The target was the cytochrome c biogenesis protein, transmembrane region.

Target sequence: MKKYIFLLLVFIGLGAQAQIHEPVKWSASIEKISNTEAYLVATATIEKGWHLYSQDVPDGGPVATSFEFDTSSKKFKLIGETEEGEGHVVDDKIFEMKIKYFDNKAVFKQKIKFPPNLKIKITGGVAFMVCDDANCLPPTTEELEFSL

Starting nanobody, numbered sequentially along its chain: EVQLVESGGRLVRTGGSLRLSCAASGYTFGPYVMGWFRQAPGKEREVVAAITSLFGTTWYADSVKGRFTISRDNAKNTVYLQMNSLKPEDTAVYYCARSRRSTDDYTGTEDYLYWGQGTQVTVSS

The two are predicted to dock like this:
């Protein structure tokens, strides 16, 4: 008999009932520039007291925010890197380095180019880490959906 | 410190198969693109295959499409390259690499910040 099968079923059941603190809520939108260009806009709403980190974080620091966009349809192209706002640069006490982070709200924009009149759903994802002044949650991911 | 350790390279005959592994240490496998590159004697290092973190989207060089398969196991912090129907021109040192943050530019060495030491694959006639 395979012990691992029984253990797996128990863990799956317990995991489904756990409550998870999620101090960041993500939303997705489109900011059209023209009939052939737009921004995919990911917006983080950040609970008071929590920090979301920049895409540019030194090695040894928190897990940087990063995005992946599903381009498998081949109907649009990513132009440049995902842009972010100015944020706050601080001497971070937890990681003991200068780190850029956001509080309250963070807006990330990815420029795309596509044929005129394209109507498509674009799936994206964000990997990120959040901390308050003393503790960090494990890095996690969120799916995003953009309607062009 | 991030370290990447390749394994599995060896001598195989033309038409044979081989699986390479790349174990990561010192970080989680997070949102990074992982790539396999190769360098034959006297040649530039070239991309062979790449795989994204979230969606597992793959990219392959034309010379290996249909013969090689990249995969990743995030729980083991490991990326694999399954190499089938091997040819003498596949002979090279194979390197595992980790990108800067997730992007759709999988092919340039300049986008990869961490590199393994390499594993030798030799395909005999």
């Amino acid at each position: 008999m395979k012990k691992y099968i029984f253990l797996l079923l128990v863990f799956i059941g317990l995991g489904a009932q756990a409550q998870i603190h999620e101090p960041v809520k993500w939303s997705a939108s489109i900011e059209k520039i023209s009939n052939t260009e737009a921004y995919l806009v990911a917006t983080a709403t950040i609970e008071k007291g929590w920090h979301l980190y920049s895409q540019d974080v030194p090695d040894g620091g928190p897990v940087a925010t990063s995005f992946e966009f599903d381009t498998s349809s081949k109907k649009f192209k990513l132009i440049g890197e995902t842009e972010e706002g100015e944020g706050h640069v601080v001497d971070d006490k937890i990681f003991e380095m200068k780190i850029k982070y956001f509080d309250n709200k963070a807006v990330f924009k990815q420029k795309i180019k596509f044929p005129p009149n394209l109507k498509i759903k674009i799936t994206g994802g964000v990997a990120f880490m959040v901390c308050d002044d003393a503790n960090c949650l494990p890095p996690t991911t969120e799916e995003l959906e953009f309607s062009l | 410190e991030v370290q990447l350790v390749e394994s599995g390279g060896r001598l195989v005959r033309t038409g044979g198969s081989l699986r390479l592994s790349c174990a990561a240490s010192g970080y989680t496998f997070g949102p990074y693109v992982m790539g396999w590159f190769r360098q034959a004697p006297g040649k530039e290092r070239e991309v062979v295959a790449a795989i994204t973190s979230l969606f597992g989207t793959t990219w392959y060089a034309d010379s290996v499409k249909g013969r090689f398969t990249i995969s990743r196991d995030n729980a083991k912090n490991t990326v694999y390259l399954q190499m089938n129907s091997l040819k003498p021109e596949d002979t090279a040192v194979y390197y595992c690499a980790r990108s800067r943050r997730s992007t759709d530019d999988y092919t340039g060495t300049e986008d990869y910040l961490y590199w393994g030491q390499g594993t030798q694959v030799t395909v005999s006639s």

Nobody measured binding here; every structure and outcome below is a computed prediction.

The first candidate was Phe55His, in the binder's CDR2 loop. Phe55 made a backbone hydrogen bond to the target's Glu68 and nestled against Glu68, Phe69, Asp70, Thr123 and Gly124. Upon this swap, the complex was predicted to form far less readily. No reliable binding pose emerged, perhaps because histidine's smaller, more polar ring covered that patch poorly. The starting sequence remained the working design.

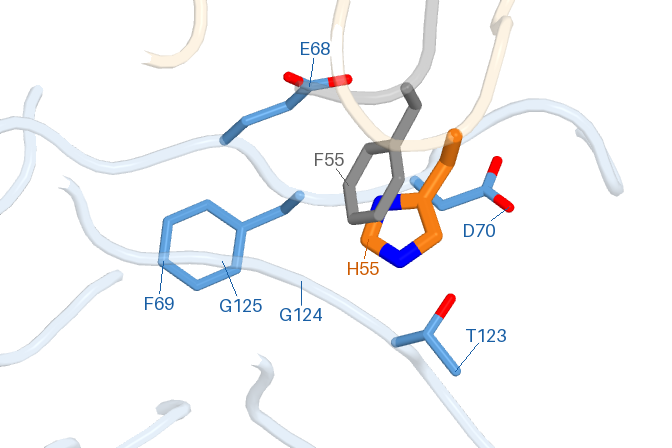
Phe55His, with the old side chain in gray, the new in orange, and target residues Glu68 to Asp70 and Thr123 to Gly125 in blue. Here and below, any dashes link polar atoms that lie close in one sampled model; the discussion ignores those that don't recur across predictions.

Pro31Gln replaced a CDR1 proline that rested on the target's Ser66 and Ala127. At first look, the prediction suggested it helped binding, and it joined the working design. Gln31 added a backbone hydrogen bond to Ser66 and reached Phe67 and Glu68. The binder also shifted, gaining backbone-mediated hydrogen bonds from its Ser53 to target Glu68 and its Asp104 to target Leu78. Proline lacks a backbone NH, so replacing it plausibly allowed better pairing with the target's strand.

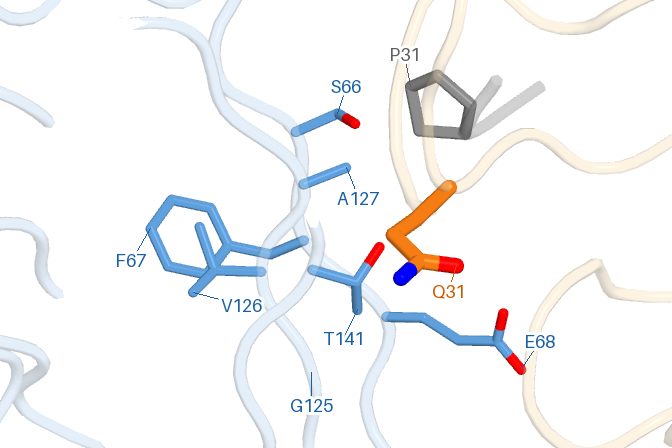
Pro31Gln beside target Ser66, Phe67, Glu68 and Ala127.

Gly56Asp altered a CDR2 glycine that only grazed the target's Glu68. Predicted binding by this variant trailed that of the working design. Asp56 found no lasting contact, and its negative charge may have been unwelcome near the glutamate.

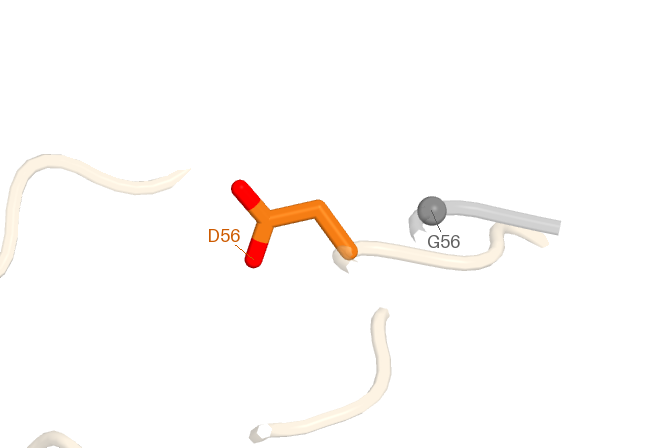
Gly56Asp, with no target residue close enough to draw.

Asp104Gly removed the CDR3 side chain that leaned on the target's Leu78 and hydrogen-bonded to its backbone. The swap was expected to leave the binder less able to bind. Gly104 merely brushed target Gly80, and the pose moved. Binder Gln31 gained hydrogen bonds to target Ala64 and Ser66, and binder Thr103 met target Phe67, but these apparently could not replace the Leu78 anchor.

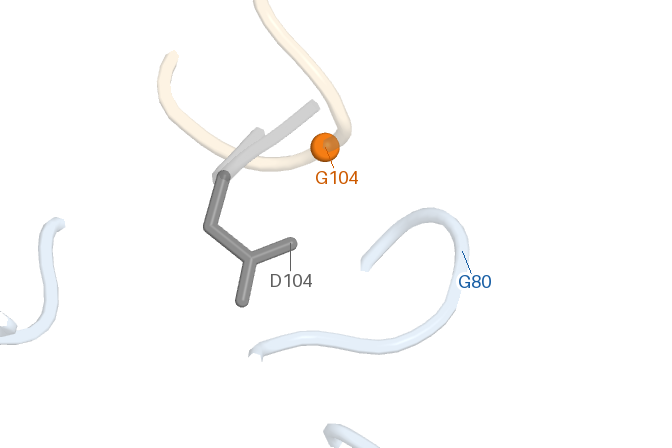
Asp104Gly near target Gly80, with the old binder laid onto the new pose.

Phe55Pro revisited the ring lying across the target's Glu68 to Asp70, Thr123 and Gly124. With proline present, the binder's hold was predicted to loosen sharply. The variant had no dependable pose, probably because proline both removed the broad ring and restricted the backbone that bonded to Glu68.

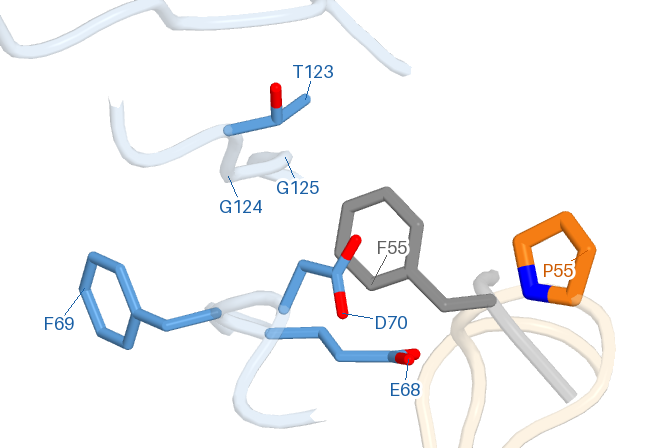
Phe55Pro laid onto the earlier design's pose, by target Glu68 to Asp70 and Thr123 to Gly125.

Ser102Lys changed a CDR3 serine that hydrogen-bonded to the backbone of the target's Phe67. Against this target, it made for a far worse predicted binder. No convincing arrangement of the complex appeared. A long, charged side chain probably could not fit where the little hydroxyl had.

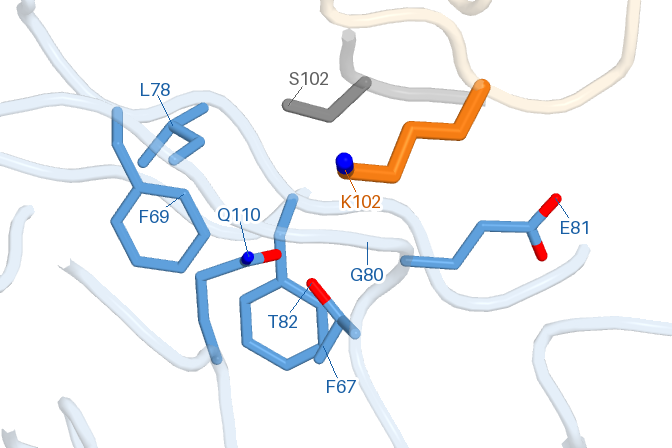
Ser102Lys among target residues including Phe67, Phe69, Leu78 and Glu81.

Ser102Tyr exchanged the same serine, with its bond to target Phe67, for an aromatic residue. After this swap, the modelled complex formed less readily. Tyr102 lay against the target's Phe67 and Leu78 but lacked the hydrogen bond, suggesting that extra bulk was a poor trade for a well-placed polar contact.

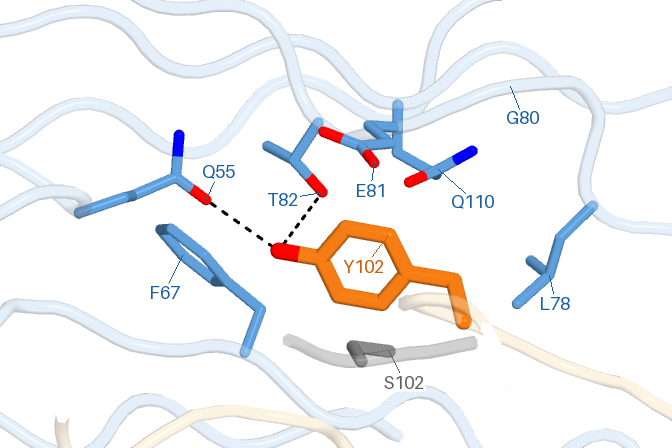
Ser102Tyr among target residues including Gln55, Phe67 and Leu78.

Tyr114Arg replaced a CDR3 tyrosine that skimmed the target's Asp59. On a quick read of the prediction, it seemed binding-neutral, and it was not kept. Despite its complementary charge, Arg114 formed no stable contact, so little was apparently gained or lost.

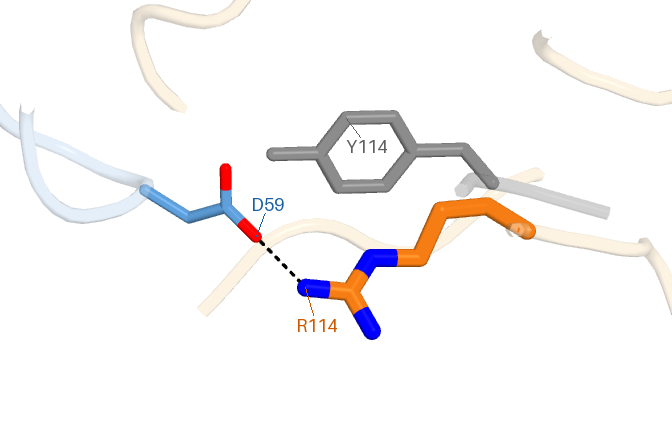
Tyr114Arg near target Asp59.

Arg101Lys altered another CDR3 residue. The arginine touched the target's Gln55, formed salt bridges with Asp56 and Glu81, and hydrogen-bonded to the backbone of Thr82. Computed binding by the variant fell behind that of the working design. Lys101 kept the Asp56 bridge and still touched Glu81, but lost the rest. Lysine's single amine probably could not span the partners reached by arginine's broad guanidinium group.

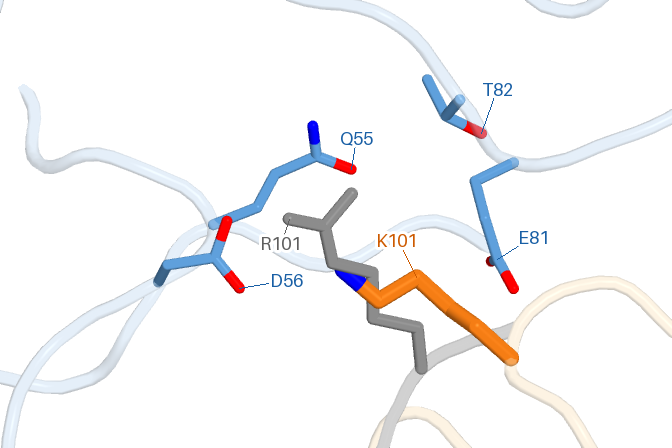
Arg101Lys with target Gln55, Asp56, Glu81 and Thr82.

Phe55Leu put an aliphatic side chain in place of the ring that covered target Glu68 to Asp70, Thr123 and Gly124. The binder was predicted to be left less able to bind. Leu55 retained those partners and the backbone bond, but elsewhere the binder's Ser53 lost its backbone bond to target Glu68, its Arg101 left target Gln55, and its Asp104 lost the bond to target Leu78. Leucine's different shape may have subtly unsettled the wider interface.

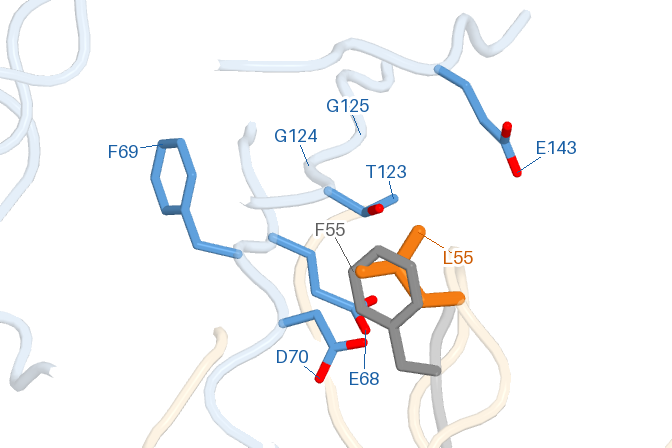
Phe55Leu with target Glu68 to Asp70, Thr123 to Gly125, and Glu143.

Asp104Tyr returned to the aspartate bonded to the backbone of the target's Leu78. As long as tyrosine was there, the binder's grip was expected to slacken. The pose shifted, and Tyr104 made only glancing contact with target Thr71. As with glycine, losing the short hydrogen-bond acceptor was the likely cost.

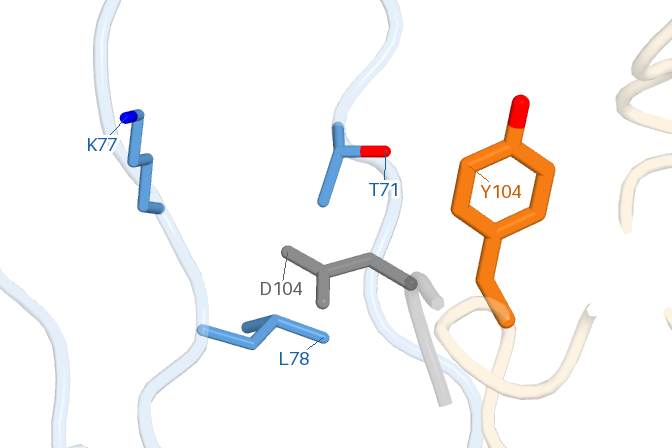
Asp104Tyr near target Thr71, Lys77 and Leu78.

Leu54Lys changed a CDR2 leucine that sat against the target's Glu68 and Gly125 and made a backbone hydrogen bond to Glu68. In the prediction, it made for a much poorer binder. No trustworthy pose emerged. Even beside a glutamate, this spot seemed to need nonpolar packing more than a positive charge.

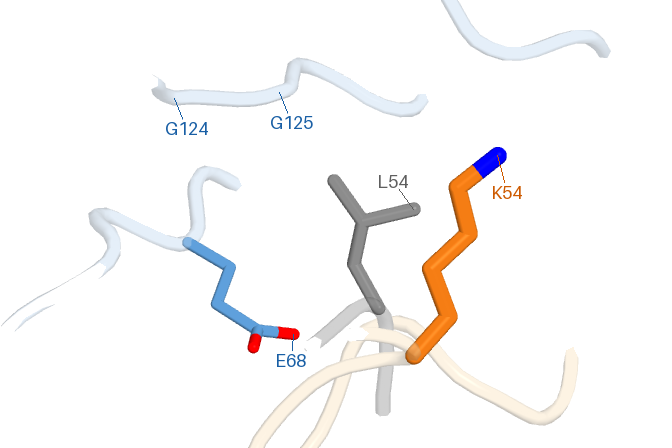
Leu54Lys laid onto the earlier design's pose, by target Glu68, Gly124 and Gly125.

Phe55Val traded the ring spanning the target's Glu68 and Thr123 strands for a branched side chain. Upon this change, the complex was computed to form far less readily. The binder could not be placed with confidence. Valine is hydrophobic, but was probably too short to cover the patch that phenylalanine and leucine reached.

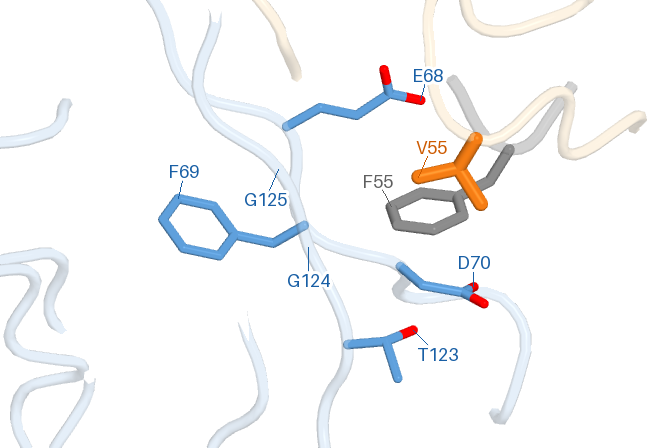
Phe55Val with target Glu68 to Asp70 and Thr123 to Gly125.

Gln31His replaced the CDR1 glutamine that contacted the target's Ser66, Phe67, Glu68 and Ala127. A quick pass over the prediction suggested it helped binding, and it became part of the working design. His31 kept the backbone bond to Ser66 and extended its packing to Gly125 and Val126, so the ring probably sat more snugly across the strands. Binder Phe29 also met target Thr141, while binder Arg100 gained salt bridges to target Asp56 and Glu81.

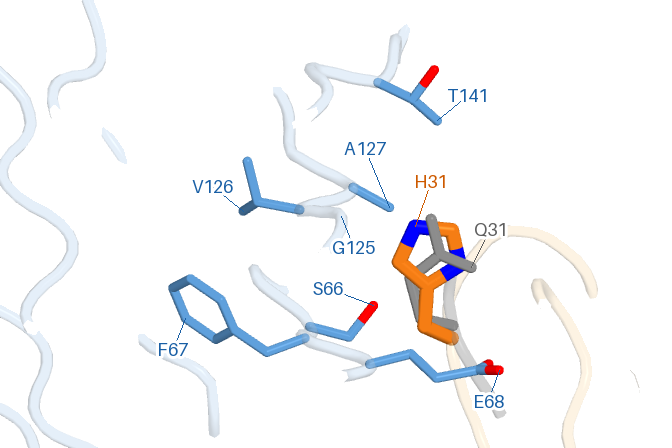
Gln31His with target Ser66 to Glu68, Gly125 to Ala127, and Thr141.

His31Leu changed that histidine, which lay over the target's Ser66 to Glu68 and Gly125 to Ala127. Predicted binding by this variant surpassed that of the working design, and the swap was kept. Leu31 preserved those contacts and the backbone bond while adding target Thr141. Binder Phe29 gave up Thr141, and binder Ser53 lost a hydrogen bond to target Glu68, though its backbone bond remained. Leucine's nonpolar surface presumably suited the patch well enough to outweigh these losses.

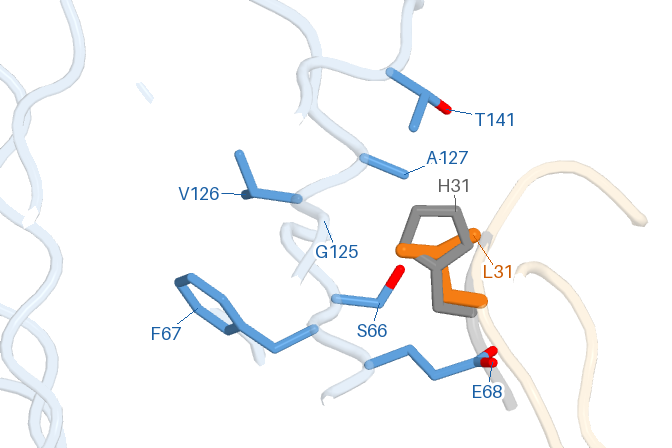
His31Leu with target Ser66 to Glu68, Gly125 to Ala127, and Thr141.

That candidate was the best overall. It differed from the start only by Pro31Leu, yet was predicted to bind far better, with a confidently modelled interface.

Final sequence: EVQLVESGGRLVRTGGSLRLSCAASGYTFGLYVMGWFRQAPGKEREVVAAITSLFGTTWYADSVKGRFTISRDNAKNTVYLQMNSLKPEDTAVYYCARSRRSTDDYTGTEDYLYWGQGTQVTVSS

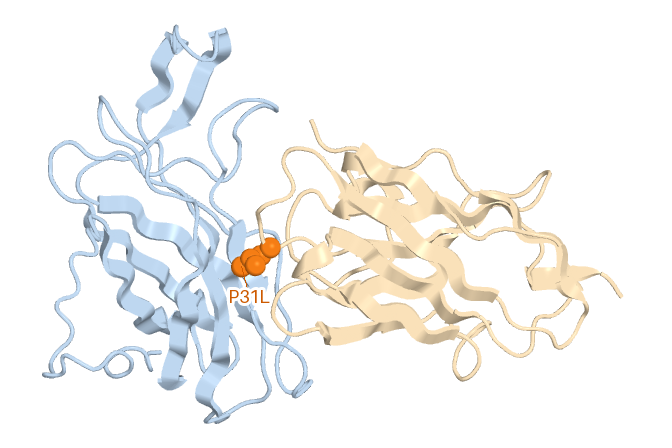
The final complex, with the target in pale blue, the binder in pale orange and the Pro31Leu side chain as orange spheres.

The predictions favored a binder that hydrogen-bonded along the target's Ser66 to Glu68 strand and covered the neighboring Thr123 to Ala127 stretch with nonpolar side chains. Binder position 31 did best with leucine, followed by histidine, glutamine and proline. Position 54 preferred leucine to lysine, and position 55 wanted phenylalanine: leucine was worse there, and histidine, proline and valine far worse.

Around that core, the predictions favored precise polar contacts from CDR3: Arg101 for the target's acidic Asp56 and Glu81, a small serine at 102 near target Phe67, and Asp104 for the backbone of target Leu78. Position 114 tolerated arginine without benefit. The changes to avoid were aspartate at 56, lysine at 101, bulky residues at 102, and glycine or tyrosine at 104.